# Reworking a minibinder for a putative acyl carrier protein from Spiroplasma

Target, a putative acyl carrier protein from Spiroplasma (possibly one domain of it): MNILEEIKKVFHENGIKQNITMDTVFKDLGIDSLDLMDLVIIAEKKLNVRIPDDKLMDINKVSDLVAIIEELKK

Starting design, a 90-residue minibinder: SKGEEMLAAGGLTPEGAYEMRRYLRSLVHELESLLRQAESPEVPKYREYLAEVRKNIFSFSAEELAFNIDKTEAGVKKMQEKVAAQKAAQ

Every structure and binding outcome below is computed, not measured, so experiments could tell a different story.

## I57M

I57 sits in helix 3 of the binder. Replacing it with methionine leaves predicted affinity about the same. The isoleucine rests against S33, L34 and M37 of the target; M57 keeps S33 and L34 but loses M37. Both side chains are nonpolar and similar in size, which probably explains the small effect. The substitution is not carried forward, and the starting design remains the working design.

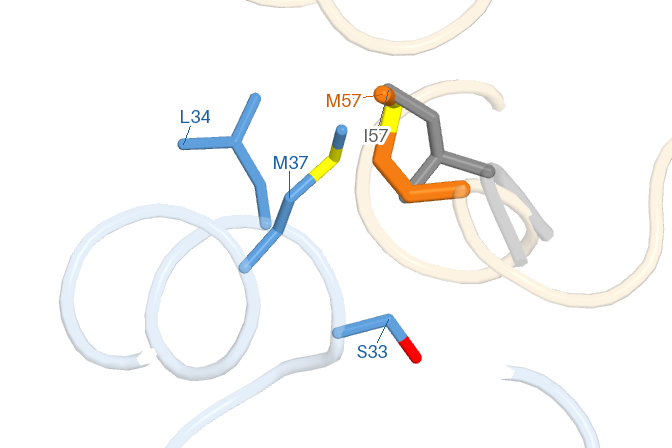
I57M, with the old side chain in gray, the new one in orange and target residues S33, L34 and M37 in blue. These views use one predicted model apiece and draw its polar contacts as dashes; a bond that most other predictions lack is treated as absent in the text.

## Y18S

This substitution, in binder helix 2, is predicted to improve binding. Y18 covers M37, E44, R50, D53 and L56 of the target and hydrogen-bonds to E44. S18 gives up that broad contact and instead hydrogen-bonds to R50 and D53. Nearby, binder R22 now packs against R50 and is no longer close to the like-charged K45, while binder F58 loses L36. A small polar side chain is compatible with charged neighbors, but the contacts do not really explain why less coverage ranks higher. Y18S is kept, and S18 becomes part of the working design.

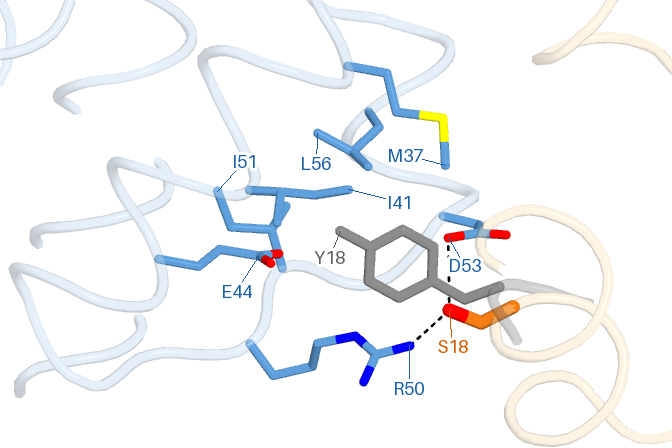
Y18S, shown with target residues M37, I41, E44, R50, I51, D53 and L56.

## R54G/I57Y/F58N

This mutant changes three helix 3 residues at once, and its predicted affinity is far lower. In the working design, R54 forms salt bridges with D32 and D35 and lies against L34; I57 touches S33 and L34; F58 reaches S33, M37, L56 and M57. The mutant's modelled pose is too uncertain to read new contacts from. Glycine has no side chain to answer the two aspartates, a likely part of the loss, but the three effects cannot be separated. The working design stands.

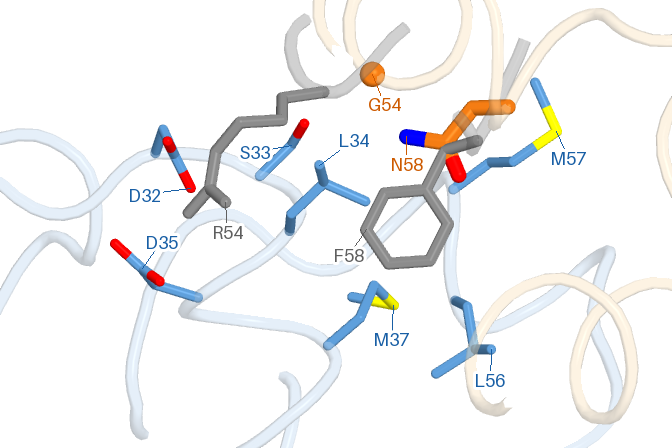
R54G and F58N, shown with target residues D32, S33, L34, D35, M37, L56 and M57.

## S18R/R22V/R25A

All three substitutions fall in helix 2, and together they are predicted to impair binding severely. R18 gains a salt bridge with E44 and a hydrogen bond to the backbone of I51, but it also sits close to the like-charged R50. R22, which had paired with E44 and packed on M37, I41 and R50, becomes a valine touching only I41. R25 had a salt bridge with D38 and contacts with M37 and I41; A25 touches only L34. The net loss of positive charge facing an acidic surface may contribute, though no single substitution can be blamed. None is adopted.

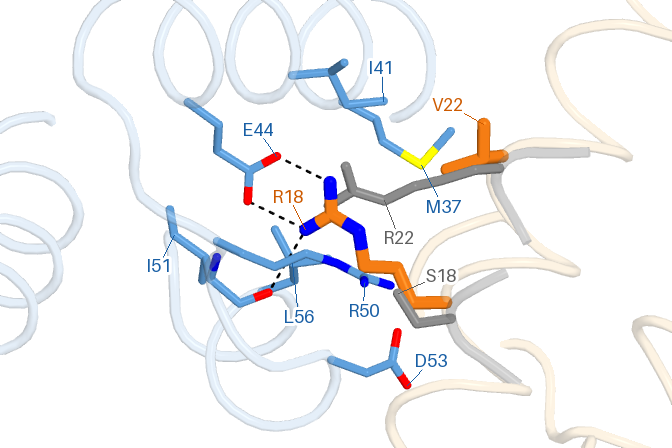
S18R and R22V, shown with target residues M37, I41, E44, R50, I51, D53 and L56.

## R22E/R54P/F58T

Here one helix 2 residue and two helix 3 residues change, and predicted affinity is much lower. The substitutions remove R22's salt bridge with E44, R54's salt bridges with D32 and D35, and F58's nonpolar contacts around M37 and L56. No trustworthy pose shows what replaces them. E22 would bring a negative charge toward E44, so repulsion is a plausible contributor, but the trial does not isolate it. The working design is unchanged.

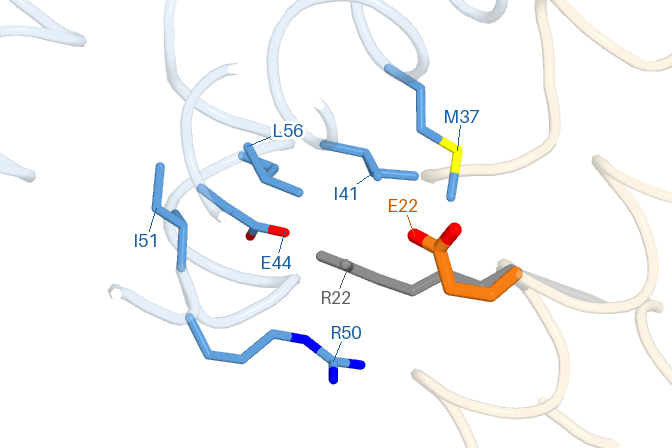
R22E, laid onto the earlier design's pose, with target residues M37, I41, E44, R50, I51 and L56.

## R22V

Tested by itself, this substitution is predicted to impair binding by a large margin. R22 combines a salt bridge to E44 with packing on M37, I41 and R50, despite lying close to the like charge of R50. The mutant's pose cannot be modelled with confidence, so its own contacts remain unknown. Valine is nonpolar and cannot pair with E44, which probably accounts for at least part of the drop. R22 stays.

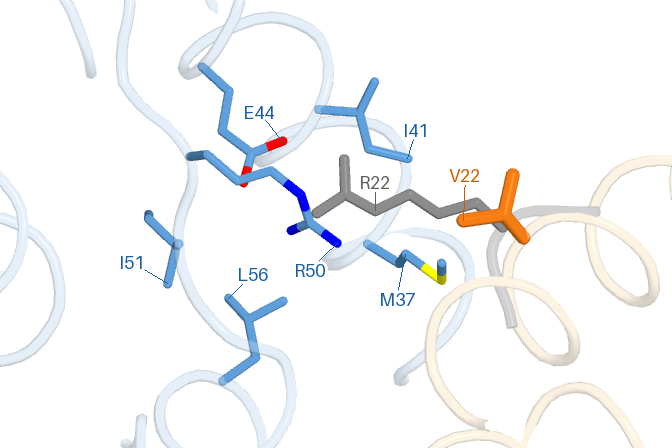
R22V, shown with target residues M37, I41, E44, R50, I51 and L56.

## I57S

Predicted affinity falls sharply when serine replaces I57 in helix 3. The isoleucine lies against S33 and L34; where serine would settle is unclear from the model. Serine is smaller and polar, so it probably offers L34 a poorer nonpolar surface than isoleucine or methionine. The working design keeps I57.

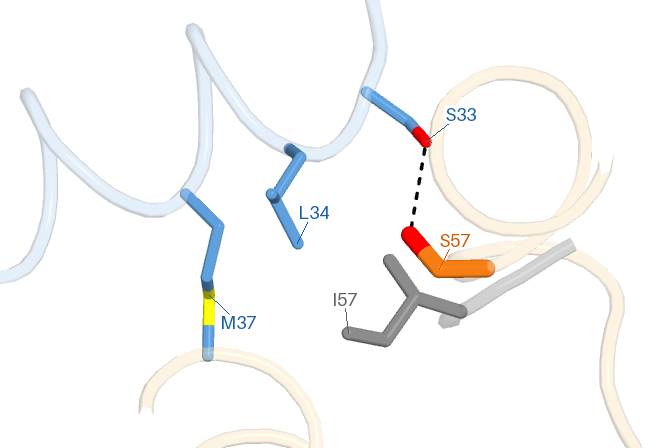
I57S, shown with target residues S33, L34 and M37.

## H29R

This helix 2 substitution is predicted to impair binding, plainly but not drastically. H29 packs on L34 and D38 and hydrogen-bonds to D38. R29 keeps the contact with L34 and forms salt bridges with both D35 and D38. On paper that looks like a gain, and the contacts do not explain the lower ranking. H29 is retained.

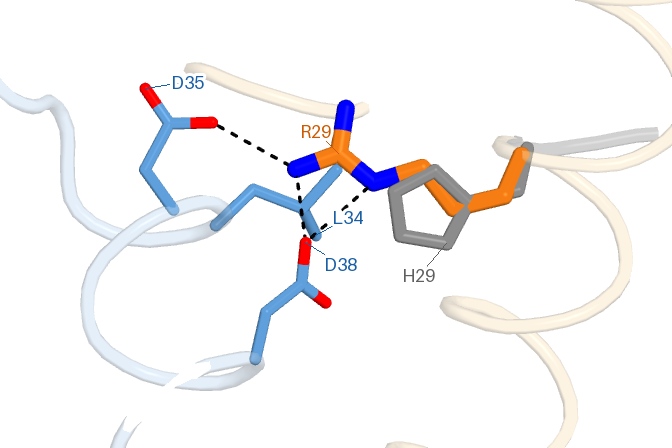
H29R, shown with target residues L34, D35 and D38.

## R25M

The R25M mutant has far lower predicted affinity. R25, in helix 2, forms a salt bridge with D38 and packs on M37, D38 and I41. No reliable pose shows how M25 sits. Methionine can still offer nonpolar contact but cannot pair with D38, a possible cost in this particular working design. R25 remains.

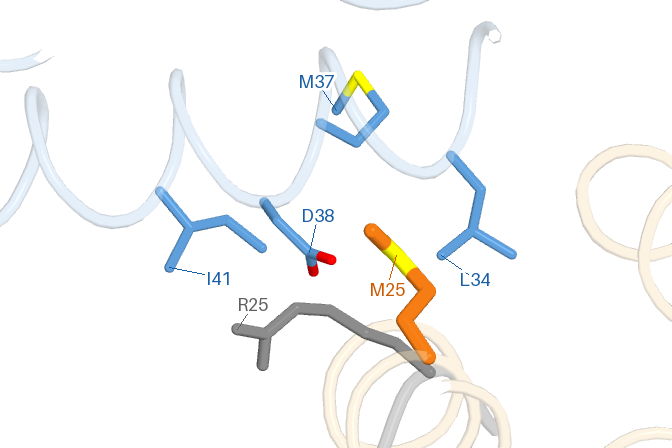
R25M, shown with target residues L34, M37, D38 and I41.

## R22N

Asparagine at this helix 2 position is predicted to impair binding strongly. It displaces the arginine that pairs with E44 and packs on M37, I41 and R50, and the model gives no dependable view of the replacement. Asparagine is polar but uncharged, so polarity alone is probably not enough beside E44. The substitution is dropped.

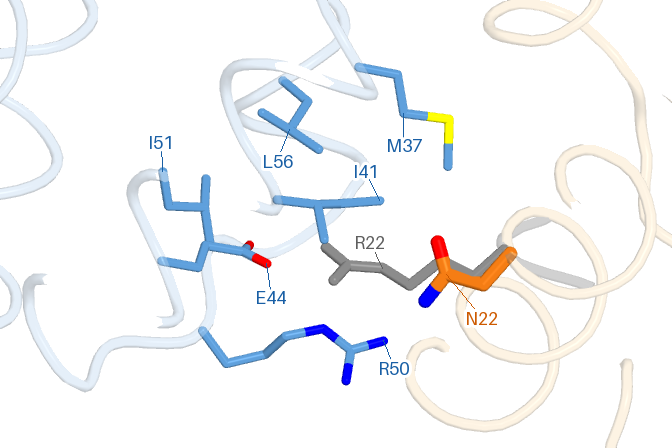
R22N, laid onto the earlier design's pose, with target residues M37, I41, E44, R50, I51 and L56.

## A17G/R21I/R25K

With these three helix 2 substitutions, binding is predicted to be much weaker. A17 only grazes D53, whereas R21 packs on M37 and forms a salt bridge with D53, and R25 pairs with D38. The mutant's contacts cannot be read confidently. K25 keeps its positive charge, but I21 cannot pair with D53, which may matter; the grouping leaves the cause open. The working design does not change.

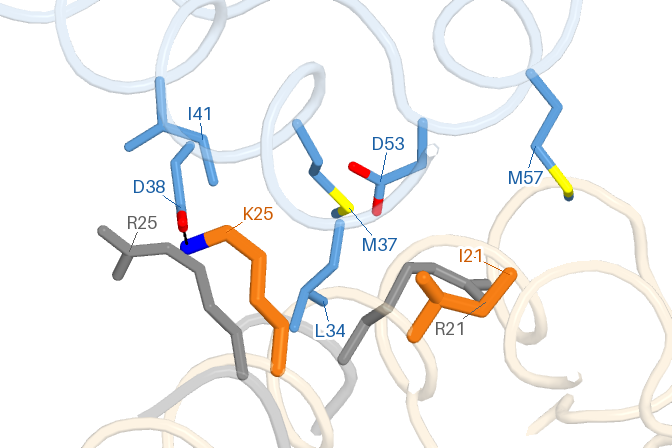
R21I and R25K, shown with target residues L34, M37, D38, I41, D53 and M57.

## S18Y/R25V/F58I

This mutant, with two substitutions in helix 2 and one in helix 3, is predicted to improve binding. Y18 again covers M37, E44, R50, D53 and L56 and hydrogen-bonds to E44, replacing S18's hydrogen bonds to R50 and D53. V25 loses the salt bridge with D38 and touches M37. I58 keeps F58's contacts with S33, M37, L56 and M57 and adds L36.

Elsewhere, the backbones of binder R54 and target L34 hydrogen-bond, and K55's backbone bonds to S33. R22 no longer packs on M37 or R50, and H29 loses L34. Added nonpolar contact may help, but credit belongs to the set, not to any one member. All three are carried forward.

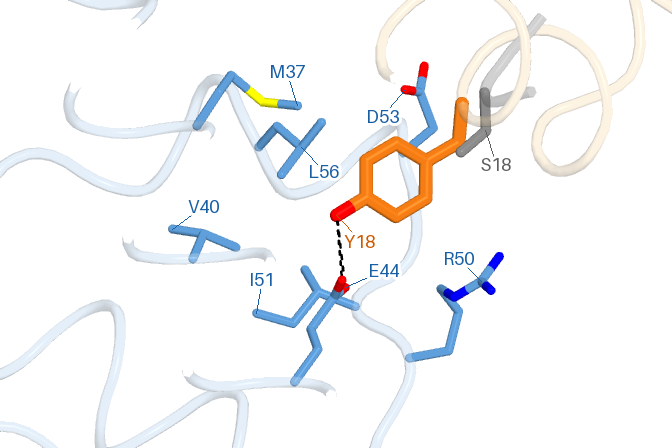
S18Y, shown with target residues M37, V40, E44, R50, I51, D53 and L56.

## S26A

S26 lies in helix 2 but has no steady contact with the target, and neither does A26. Predicted affinity is essentially unchanged, as might be expected for a small side chain replaced by another away from the interface. The working design keeps S26.

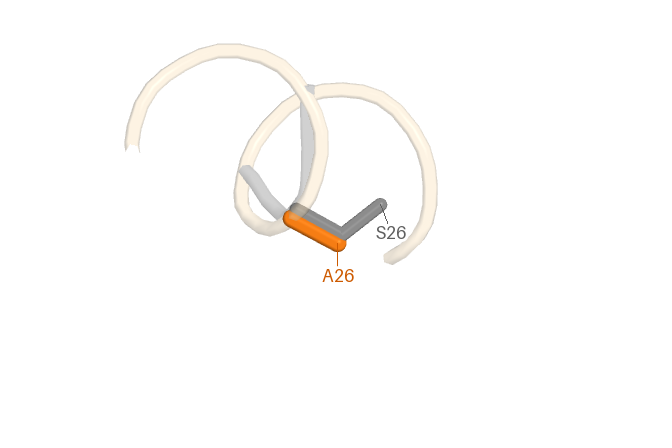
S26A, where no target residue is close enough to be drawn.

## K71I

K71 is in helix 4, and this substitution is predicted to improve binding although neither side chain steadily touches the target. Contacts shift elsewhere: A17 now packs on D53, E19 forms a salt bridge with R50, and R21 reaches L56. In exchange, Y18 loses D53 and L56, and V28 loses L34. These changes do not show how a distant residue produces the gain. I71 joins the working design.

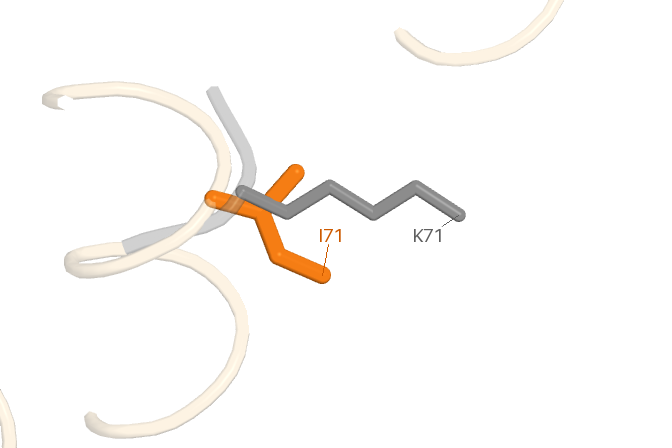
K71I, where no target residue is close enough to be drawn.

## A17F/Y18M/R21E

These neighboring helix 2 substitutions together are predicted to impair binding heavily. A17 packs on D53; Y18 hydrogen-bonds to E44 and lies against E44, R50 and I51; R21 forms a salt bridge with D53 and packs on M37 and L56. What the new side chains do is not resolved by the model. E21 would place a negative charge where an arginine had paired with D53, a likely problem, though its share is unknown. None of the three is retained.

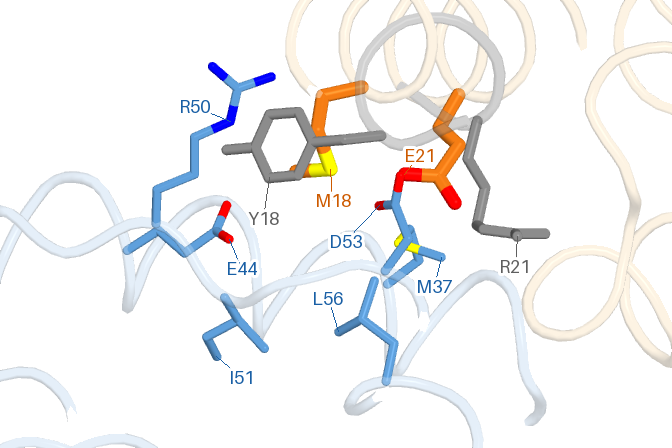
Y18M and R21E, shown with target residues M37, E44, R50, I51, D53 and L56.

## H29R/R54W/K55R

One helix 2 and two helix 3 substitutions give a mutant with much lower predicted affinity. H29 contacts L34 and D38, with a hydrogen bond to the latter. R54 forms salt bridges with D32 and D35, and its backbone bonds to those of S33 and L34. K55 contributes a backbone hydrogen bond to S33. The replacement contacts are not confidently modelled. Tryptophan cannot supply R54's positive charge, which probably hurts, but the effects remain entangled. The working design stays as it was.

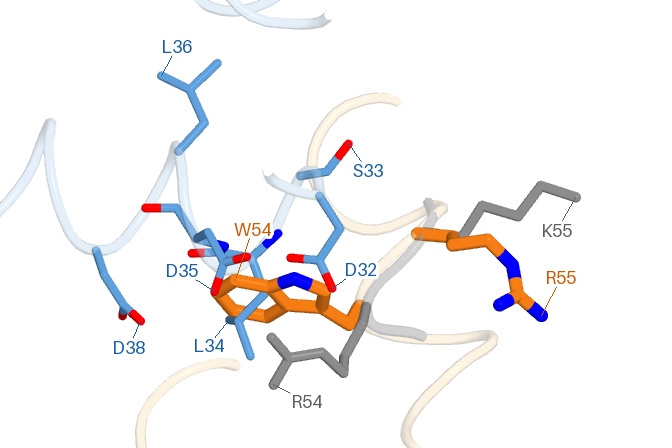
R54W and K55R, laid onto the earlier design's pose, with target residues D32, S33, L34, D35, L36 and D38.

## The resulting design

The best design overall differs from the start by R25V/F58I/K71I, with tyrosine back at position 18. Its predicted affinity is far higher than that of the starting design.

Final design: SKGEEMLAAGGLTPEGAYEMRRYLVSLVHELESLLRQAESPEVPKYREYLAEVRKNIISFSAEELAFNIDITEAGVKKMQEKVAAQKAAQ

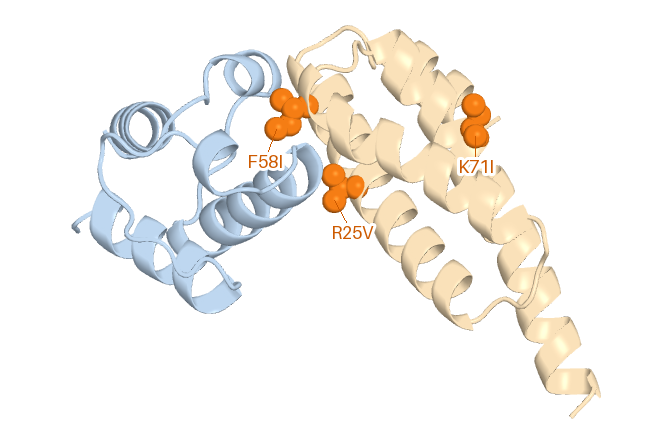
The whole final complex, with the target in pale blue, the binder in pale orange and the side chains that differ from the start as orange spheres.

## What this target wants from a binder

The predictions favor a binder that sets positive charges against the target's acidic residues and nonpolar side chains against L34, M37 and L56. Position 22 is the clearest case: arginine pairs with E44, and valine or asparagine alone causes a large predicted loss. Arginine also looks preferable at 21, facing D53, and at 54, facing D32 and D35, but replacements there were tried only in groups.

Position 57 favors a nonpolar side chain of moderate size: methionine is tolerated, serine is not. Isoleucine at 58 belongs to a favorable set, while asparagine and threonine appear only in unfavorable ones. Histidine suits 29 better than arginine, despite the acidic neighbors, so extra charge is not automatically useful.

Positions 18 and 25 depend on their surroundings. Serine and tyrosine at 18 each accompany a predicted gain in different backgrounds. Valine at 25 works within the final combination, although methionine alone is strongly unfavorable in an earlier one, so the salt bridge to D38 is not always essential. Position 71 shows that a residue away from the interface can matter for reasons the contacts do not reveal.

The main things to avoid are losing the positive charge at 22, placing acidic side chains opposite E44 or D53, and putting a small polar residue at 57.